The target is thiamine-phosphate pyrophosphorylase from Spirochaetaceae.

Target sequence: MSEKVHYEDNLFYLHTEISNIQNGLKLSIDSEFFASRIINQIFAIDAILNRHYLLLKENPYLIRRNDFLFSIQKLKTKLSKLIETVEEKKSFFSEKDTERFPELKRKMAAHLMDVQKIRKEISEKLESSSEDSSSLSSSEYELLMQSSEE

Starting minibinder, the first template: SIIEDLVKEIAKSAGNKKKLERLKKLFSKIIEKVKKENDLKKKKKIASDALKFVLFGVGIAGKKYRKLRKIIKKFSYEELMELMEALVKIK

Co-folded model of the target and the binder:
Amino acid sequence: MSEKVHYEDNLFYLHTEISNIQNGLKLSIDSEFFASRIINQIFAIDAILNRHYLLLKENPYLIRRNDFLFSIQKLKTKLSKLIETVEEKKSFFSEKDTERFPELKRKMAAHLMDVQKIRKEISEKLESSSEDSSSLSSSEYELLMQSSEE
Amino acid sequence: SIIEDLVKEIAKSAGNKKKLERLKKLFSKIIEKVKKENDLKKKKKIASDALKFVLFGVGIAGKKYRKLRKIIKKFSYEELMELMEALVKIK
């Protein structure tokens, strides 16, 4: 079953959604009855990122493909930091709440490695095709680093 | 008013009296924390972050969440406090 995905709408707001949960947890005023919603949202965000990744993998000629892959990489890193924060707050989250995190983290690490591999392949192709392949690679990397902030 | 509409939406989304009473206690603590803070920008950030987190916590999602979050982002400190105080007073 395929699902229609709008890259800009979903990815743009995921940074905000992760930050919102992180900021709420930092206030130390959370009600424990929010715990299951936070856990479910972490899995929902990862699922969204995986769907975006699969579409990008299946569409190698998409003009902004490398930009979107970099955004996914940044978002998965940000989500990993949220997972760490949840694991640290044992007064809010039970062992049952976080029992699925080891498997999730293994899958996220594998997907990050796969994303990094594809981005490296794109950089190598740009090196071979530009007027100054070394300079073009550096400029593309700097642009990608600027596209994601917290 | 916009604040009355937000109060009704949050109360509706909470869904039951037990969750609503927990939210009222939560916002009472947030109001105290905000009043102890001296810096206006920090006061506003604490209130805004707490309200945005509660929208998520009561189950508001998708386009509705993004719409209401945008409204809260534009609120003044006074509007944020008015909203939280109204939430504490729901009966």
């Amino acid at each position: 079953m395929s699902e229609k995905v709008h890259y800009e709408d979903n990815l743009f707001y995921l940074h905000t959604e992760i930050s919102n949960i992180q900021n709420g947890l930092k206030l130390s005023i959370d009600s424990e009855f929010f715990a299951s919603r936070i856990i479910n949202q972490i899995f929902a965000i990862d699922a969204i990122l995986n769907r975006h990744y699969l579409l990008l993998k299946e569409n190698p000629y998409l003009i902004r493909r490398n930009d979107f892959l970099f955004s996914i990489q940044k978002l998965k890193t940000k989500l990993s930091k949220l997972i760490e924060t949840v694991e640290e707050k044992k007064s809010f989250f039970s062992e049952k709440d976080t029992e699925r995190f080891p498997e999730l983290k293994r899958k996220m690490a594998a997907h990050l490695m796969d994303v990094q591999k594809i981005r490296k392949e794109i950089s190598e192709k740009l090196e071979s095709s530009s007027e100054d392949s070394s300079s073009l690679s550096s400029s593309e990397y700097e642009l990608l680093m600027q596209s994601s902030e917290e | 008013s916009i604040i009355e509409d937000l109060v009704k939406e949050i109360a509706k989304s909470a869904g039951n009296k037990k969750k609503l009473e927990r939210l009222k206690k939560l916002f009472s603590k947030i109001i105290e924390k905000v009043k102890k803070e001296n810096d206006l920008k920090k006061k506003k950030k604490i209130a805004s972050d707490a309200l945005k987190f509660v929208l998520f916590g009561v189950g508001i999602a998708g386009k509705k969440y993004r719409k209401l979050r945008k409204i809260i982002k534009k609120f003044s400190y006074e509007e944020l406090m008015e909203l939280m105080e109204a939430l504490v007073k729901i009966k």

Every structure and binding outcome here comes from computation, not from experiment.

## Methionine at 54

What does V54M do in the binder's third helix? It is predicted to be very harmful. Binder Val54 rests against target Phe34, whereas the methionine variant cannot be placed reliably on the target. The longer side chain may not fit, though there is no trustworthy structure to confirm that.

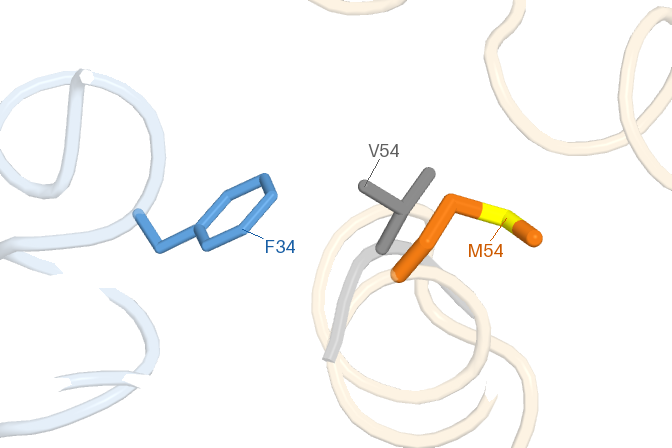
V54M beside target Phe34, with the old side chain in gray, the new one in orange and the target residue in blue. These views use one predicted model apiece and draw its polar contacts as dashes; only those that persist from model to model count as bonds in the text.

## Asparagine at 49

How does D49N, which trades an acid for its amide, compare? It scores below the template. Asp49, on the binder's third helix, sits against target Asn23, while asparagine only grazes target Asn20, Asn23 and Leu27. The two side chains are similar in size, so charge or hydrogen-bonding pattern probably matters here.

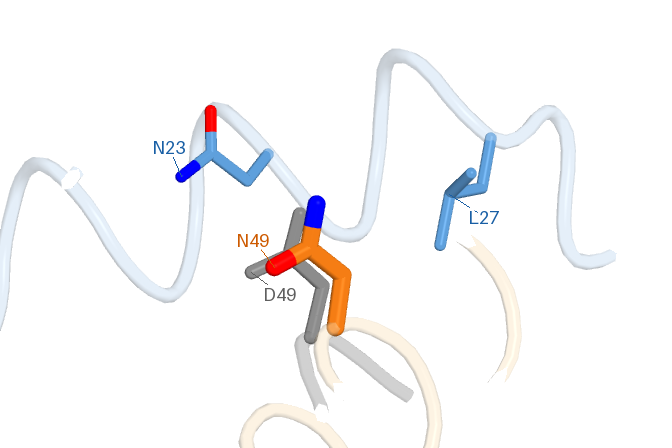
D49N with target Asn23 and Leu27.

## Glutamine at 52

And K52Q, a turn further along? This change is expected to hurt. Binder Lys52 makes a backbone hydrogen bond with target Asn20, and glutamine keeps only a faint contact. Both residues have the same backbone atoms, which suggests that the side chain influences how the helix sits.

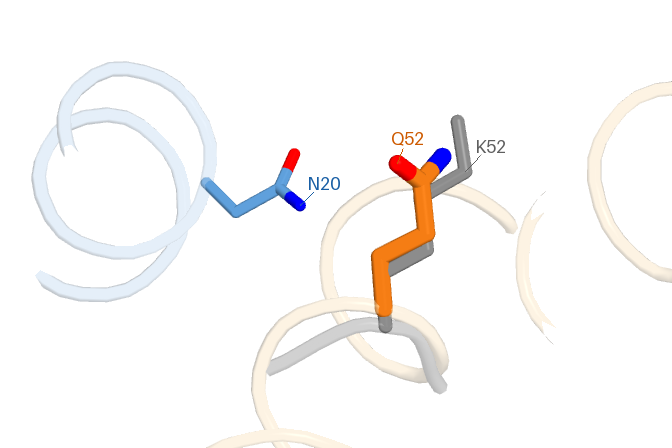
K52Q next to target Asn20.

## Isoleucine at 56, aspartate at 73

What comes of F56I+K73D? The variant is a far better predicted binder and becomes the template. Phe56, on the binder's third helix, lies against target Ile21, Arg37, Ile38 and Gln41, with a backbone hydrogen bond to Arg37. Isoleucine lets go of Arg37 and keeps the others. Position 73, on the binder's fourth helix, has no lasting target contact with either side chain.

Nearby, binder Lys52 and Phe53 lose their backbone hydrogen bonds to target Asn20, but binder Lys52, Phe53 and Tyr65 gain packing against target Asn20, Leu25 and Glu17, respectively. The compact isoleucine may let the binder settle more snugly, although neither change is tested alone.

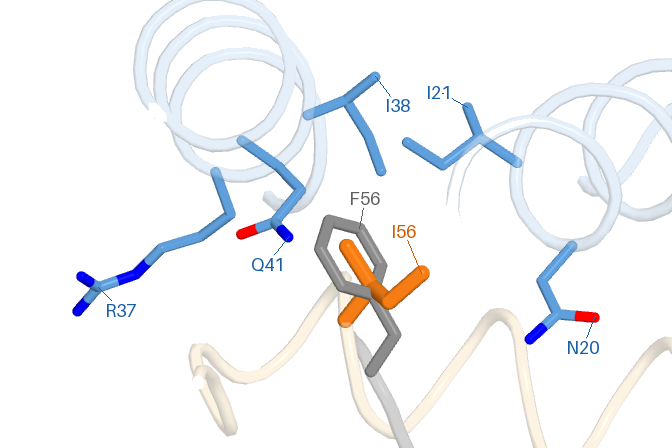
F56I among target Asn20, Ile21, Arg37, Ile38 and Gln41.

## Alanine at 49, tyrosine at 69

Where does D49A+R69Y land? It scores far below the template. Alanine at binder position 49 merely brushes target Asn23 and Leu27, giving up the aspartate's firmer contact with Asn23. Binder Tyr69 meets target Thr16 as the arginine does, while binder Phe53 loses target Leu25. Removing Asp49 is a plausible cause, given D49N, but the tyrosine may contribute.

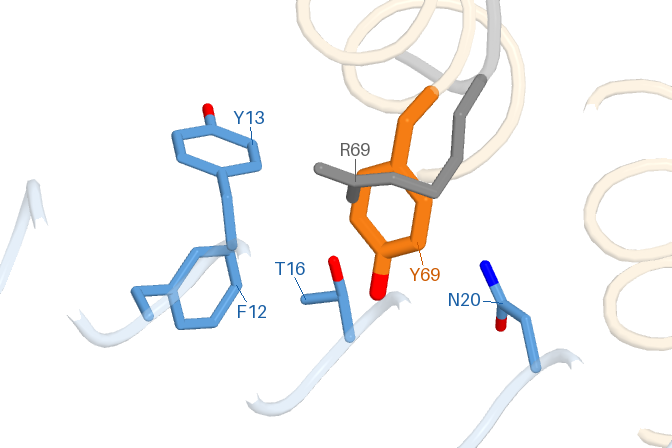
R69Y with target Phe12, Tyr13, Thr16 and Asn20.

## Alanine at 57

What happens when G57A adds a methyl group to the third helix? The result is a poorer predicted binder. Binder Gly57 hardly reaches target Phe34 and Arg37. Alanine does contact Phe34, but binder Val54 loses its hold on that ring. Binder Val58 gains a backbone hydrogen bond to target Arg37, which also ends up near binder Lys19. Displaced packing and repulsion between these positive charges could outweigh the gains.

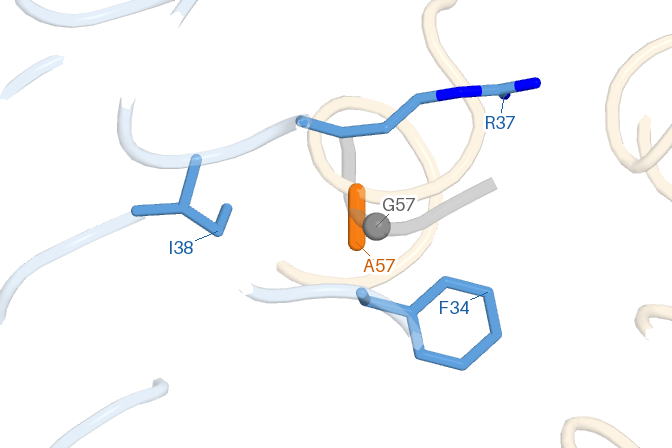
G57A near target Phe34, Arg37 and Ile38.

## Methionine at 53

How does F53M, a flexible chain in place of a ring, fare? It is expected to hurt badly. Binder Phe53 nestles among target Ile21, Gly24, Leu25, Ile29, Phe34 and Ile38, and with methionine no dependable complex emerges. This greasy pocket seems to need the breadth and rigidity of a ring as well as hydrophobicity.

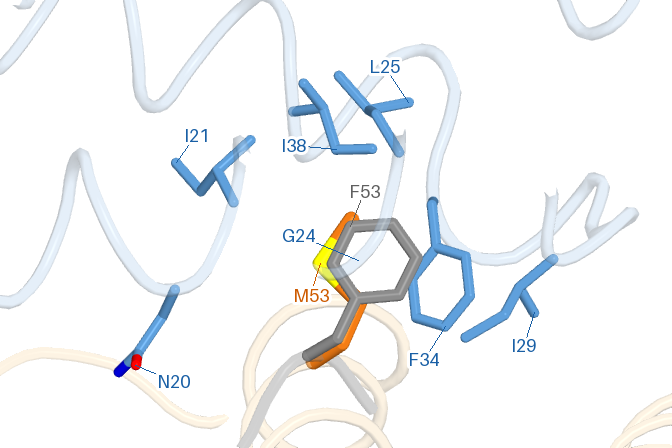
F53M amid target residues including Ile21, Gly24, Leu25, Phe34 and Ile38.

## Leucines at 54 and 70

What is the effect of V54L+K70L? The pair is predicted to be strongly harmful. Unlike valine, binder Leu54 makes no steady contact with target Phe34, and binder Leu23 loses that ring too. Binder position 70 has no stable partner before or after. A salt bridge forms between binder Arg22 and target Glu32, but binder Lys19 approaches the like-charged target Arg37. Together with V54M, this suggests that position 54 has little room beyond valine.

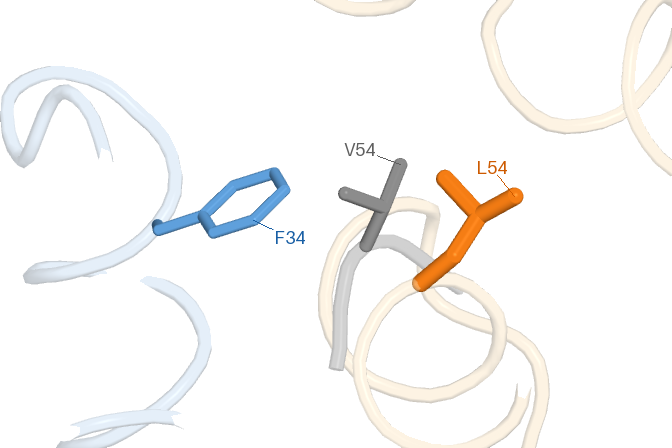
V54L beside target Phe34.

## Serine at 49, lysine at 66

Does D49S+R66K help or hurt? It is expected to hurt a great deal. In the template, binder Asp49 touches target Asn23 and binder Arg66 leans on target Tyr13. The variant's placement is too uncertain to show what becomes of either contact. The outcome fits a preference for Asp49, but the lysine's share is unknown.

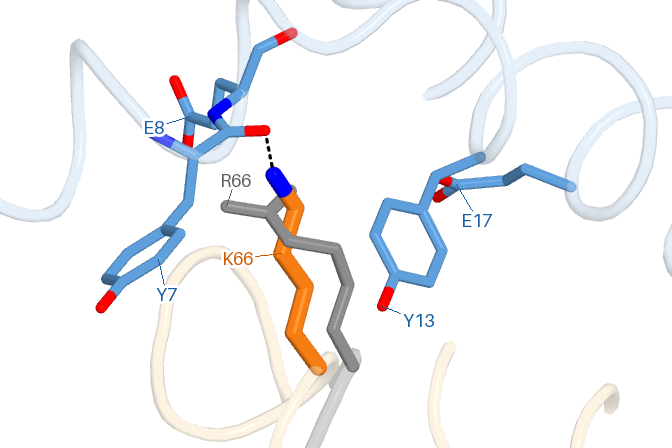
R66K with target Tyr7, Glu8, Tyr13 and Glu17.

## Tyrosine at 56, glutamine at 69

What about I56Y+R69Q? This variant is a much poorer predicted binder. Binder Tyr56 keeps the isoleucine's contacts with target Ile21 and Gln41 and hydrogen-bonds to Glu17 and Gln41, but leaves Ile38. Binder Gln69 exchanges packing against target Thr16 for a hydrogen bond to Asn20.

Although binder Ile30 gains target Ile29, binder Leu23, Lys52 and Phe53 part from target Phe34, Asn20 and Ile21, respectively. The added hydrogen bonds apparently do not repay the lost packing, perhaps because these polar groups already bond well with water.

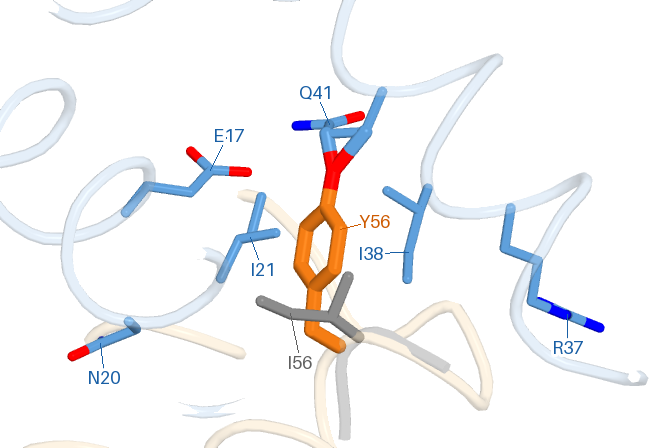
I56Y among target Glu17, Asn20, Ile21, Arg37, Ile38 and Gln41.

## Threonine at 26, serine at 30

How does the design respond to L26T+I30S in its second helix? It scores far below the template. Binder Leu26 covers target Ile29 and Phe34, and binder Ile30 skims Ile29. With smaller, polar residues at both positions, no convincing bound arrangement is found. This patch of the target probably needs a hydrophobic partner.

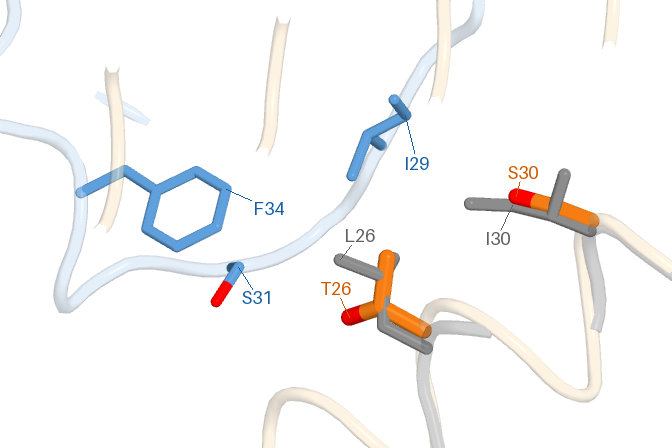
L26T+I30S overlaid on the template's pose, with target Ile29, Ser31 and Phe34.

## Glycine at 13, lysine at 65

What does S13G+Y65K bring? It is predicted to be helpful, and both changes are carried forward. Tyr65, on the binder's fourth helix, lies against target Glu17 and hydrogen-bonds to Asn20. Lysine instead forms a salt bridge with Glu17 and a hydrogen bond to target Tyr13. Binder position 13, in the first helix, has no persistent target contact either way.

Elsewhere, binder Arg22 pairs with target Glu32, and binder Ile30 and Lys33 close on target Ile29, while binder Ile56 loses target Ile21. Matching the charge of Glu17 is the likeliest benefit, though the glycine's role is not separated out.

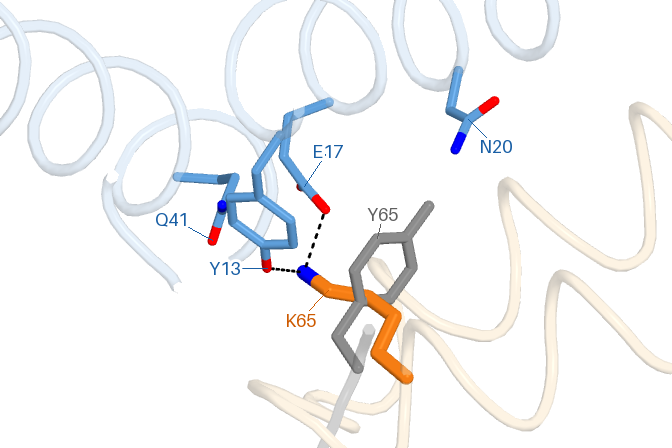
Y65K with target Tyr13, Glu17, Asn20 and Gln41.

## Methionine at 57, leucine at 58

What follows when G57M+V58L enlarges two neighbors? The variant scores below the template. Binder Gly57 and Val58 only lightly touch target Phe34 and Arg37, whereas the methionine reaches target Ser31, Phe34 and Ile38 and the leucine meets Phe34. Binder Ile56 also gains target Glu17, Asn20 and Ile21.

However, binder Leu23, Leu26 and Lys33 lose target Phe33, Phe34 and Ile29, respectively. Extra bulk on the third helix may pry the second away from the target.

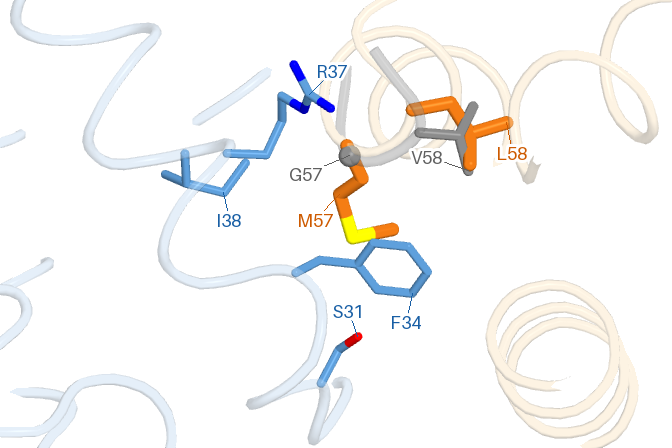
G57M+V58L near target Ser31, Phe34, Arg37 and Ile38.

## Phenylalanine at 23, histidine at 53

How does L23F+F53H turn out? It is predicted to be very harmful. In the template, binder Leu23 contacts target Phe33, and binder Phe53 sits among target Ile21, Gly24, Leu25, Phe34, Ile38 and Phe92. The variant yields no reliable complex. Histidine may be too small and polar for the pocket, and a ring at binder position 23 could add crowding.

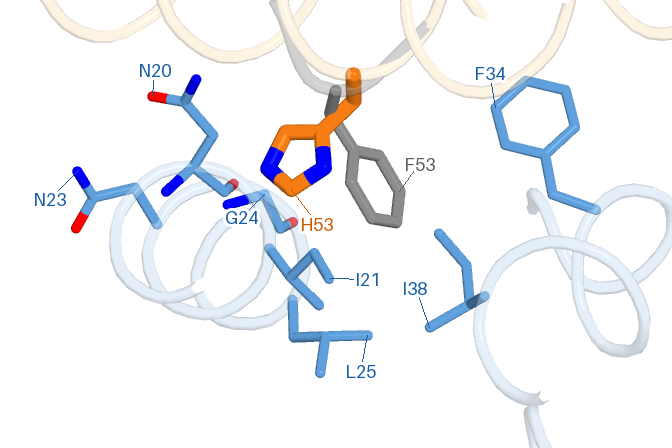
F53H overlaid on the template's pose, with target residues including Ile21, Gly24, Leu25, Phe34 and Ile38.

## Tyrosine at 53

What does a hydroxyl on the ring, F53Y, do? It gives a better predicted binder, which becomes the template. Binder Tyr53 retains target Ile21, Gly24, Phe34 and Ile38, and trades Leu25 and Phe92 for packing and a hydrogen bond with target Ser31. Binder Arg22 also gains a salt bridge to target Asp30. Tyrosine probably suits the pocket because it preserves the large ring while its hydroxyl finds a partner.

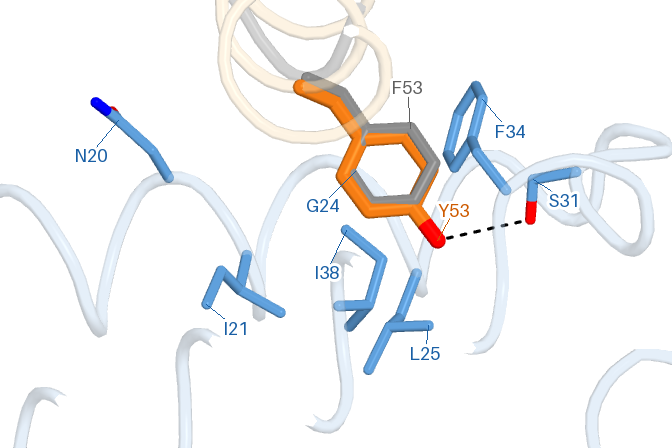
F53Y amid target residues including Ile21, Gly24, Ser31, Phe34 and Ile38.

## Glycine at 22, histidine at 53

Where does R22G+Y53H stand? It scores far below the template. Glycine removes the binder arginine that pairs with target Asp30 and Glu32 and lies against Phe33, while histidine replaces the tyrosine that fills the pocket and bonds to target Ser31. The variant cannot be positioned with confidence, and either loss could be responsible.

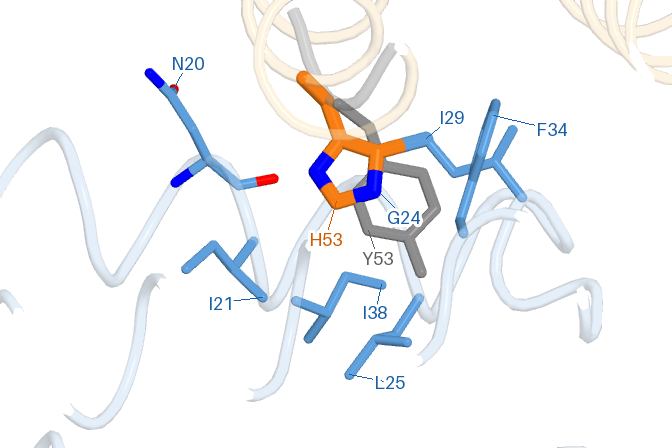
Y53H amid target residues including Ile21, Gly24, Leu25, Ile29, Phe34 and Ile38.

## What the predictions favor

The best design overall is the F53Y variant, which carries S13G+F53Y+F56I+Y65K+K73D. It is a far better predicted binder than the starting design, and its interface is modelled with confidence.

Final sequence: SIIEDLVKEIAKGAGNKKKLERLKKLFSKIIEKVKKENDLKKKKKIASDALKYVLIGVGIAGKKKRKLRKIIDKFSYEELMELMEALVKIK

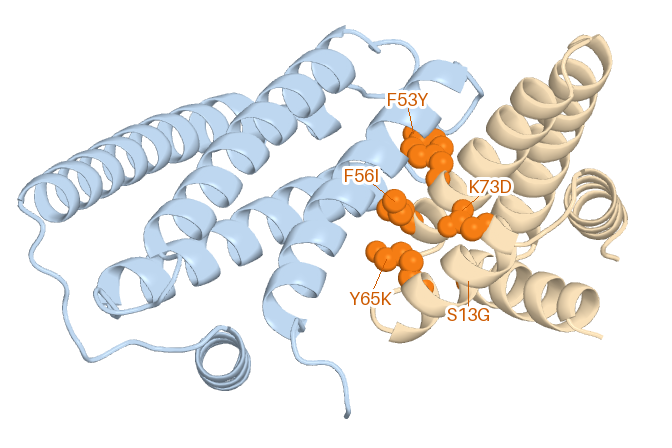
The whole final complex, with the target in pale blue, the binder in pale orange and the side chains that differ from the start as orange spheres.

The predictions favor a third helix fitted closely to the hydrophobic surface around target Ile21, Phe34 and Ile38. On the binder, that means a large aromatic ring at 53, preferably a tyrosine that reaches target Ser31, with compact Val54, Ile56 and Gly57 alongside. From the binder's second helix, Leu23, Leu26 and Ile30 supply hydrophobic cover for target Ile29, Phe33 and Phe34.

Around this core, they favor complementary charges: binder Arg22 facing target Asp30 and Glu32, and binder Lys65 and Arg69 facing target Glu17. Binder Asp49 and Lys52 are best kept beside target Asn23 and Asn20.

Single changes argue against methionine at binder position 53 or 54, alanine at 57, and neutral amides at 49 or 52. With less certainty, paired changes argue against histidine at 53, leucine at 54, tyrosine at 56, small polar residues at 26 and 30, and added bulk at 57 and 58 that wins new contacts at the expense of existing packing.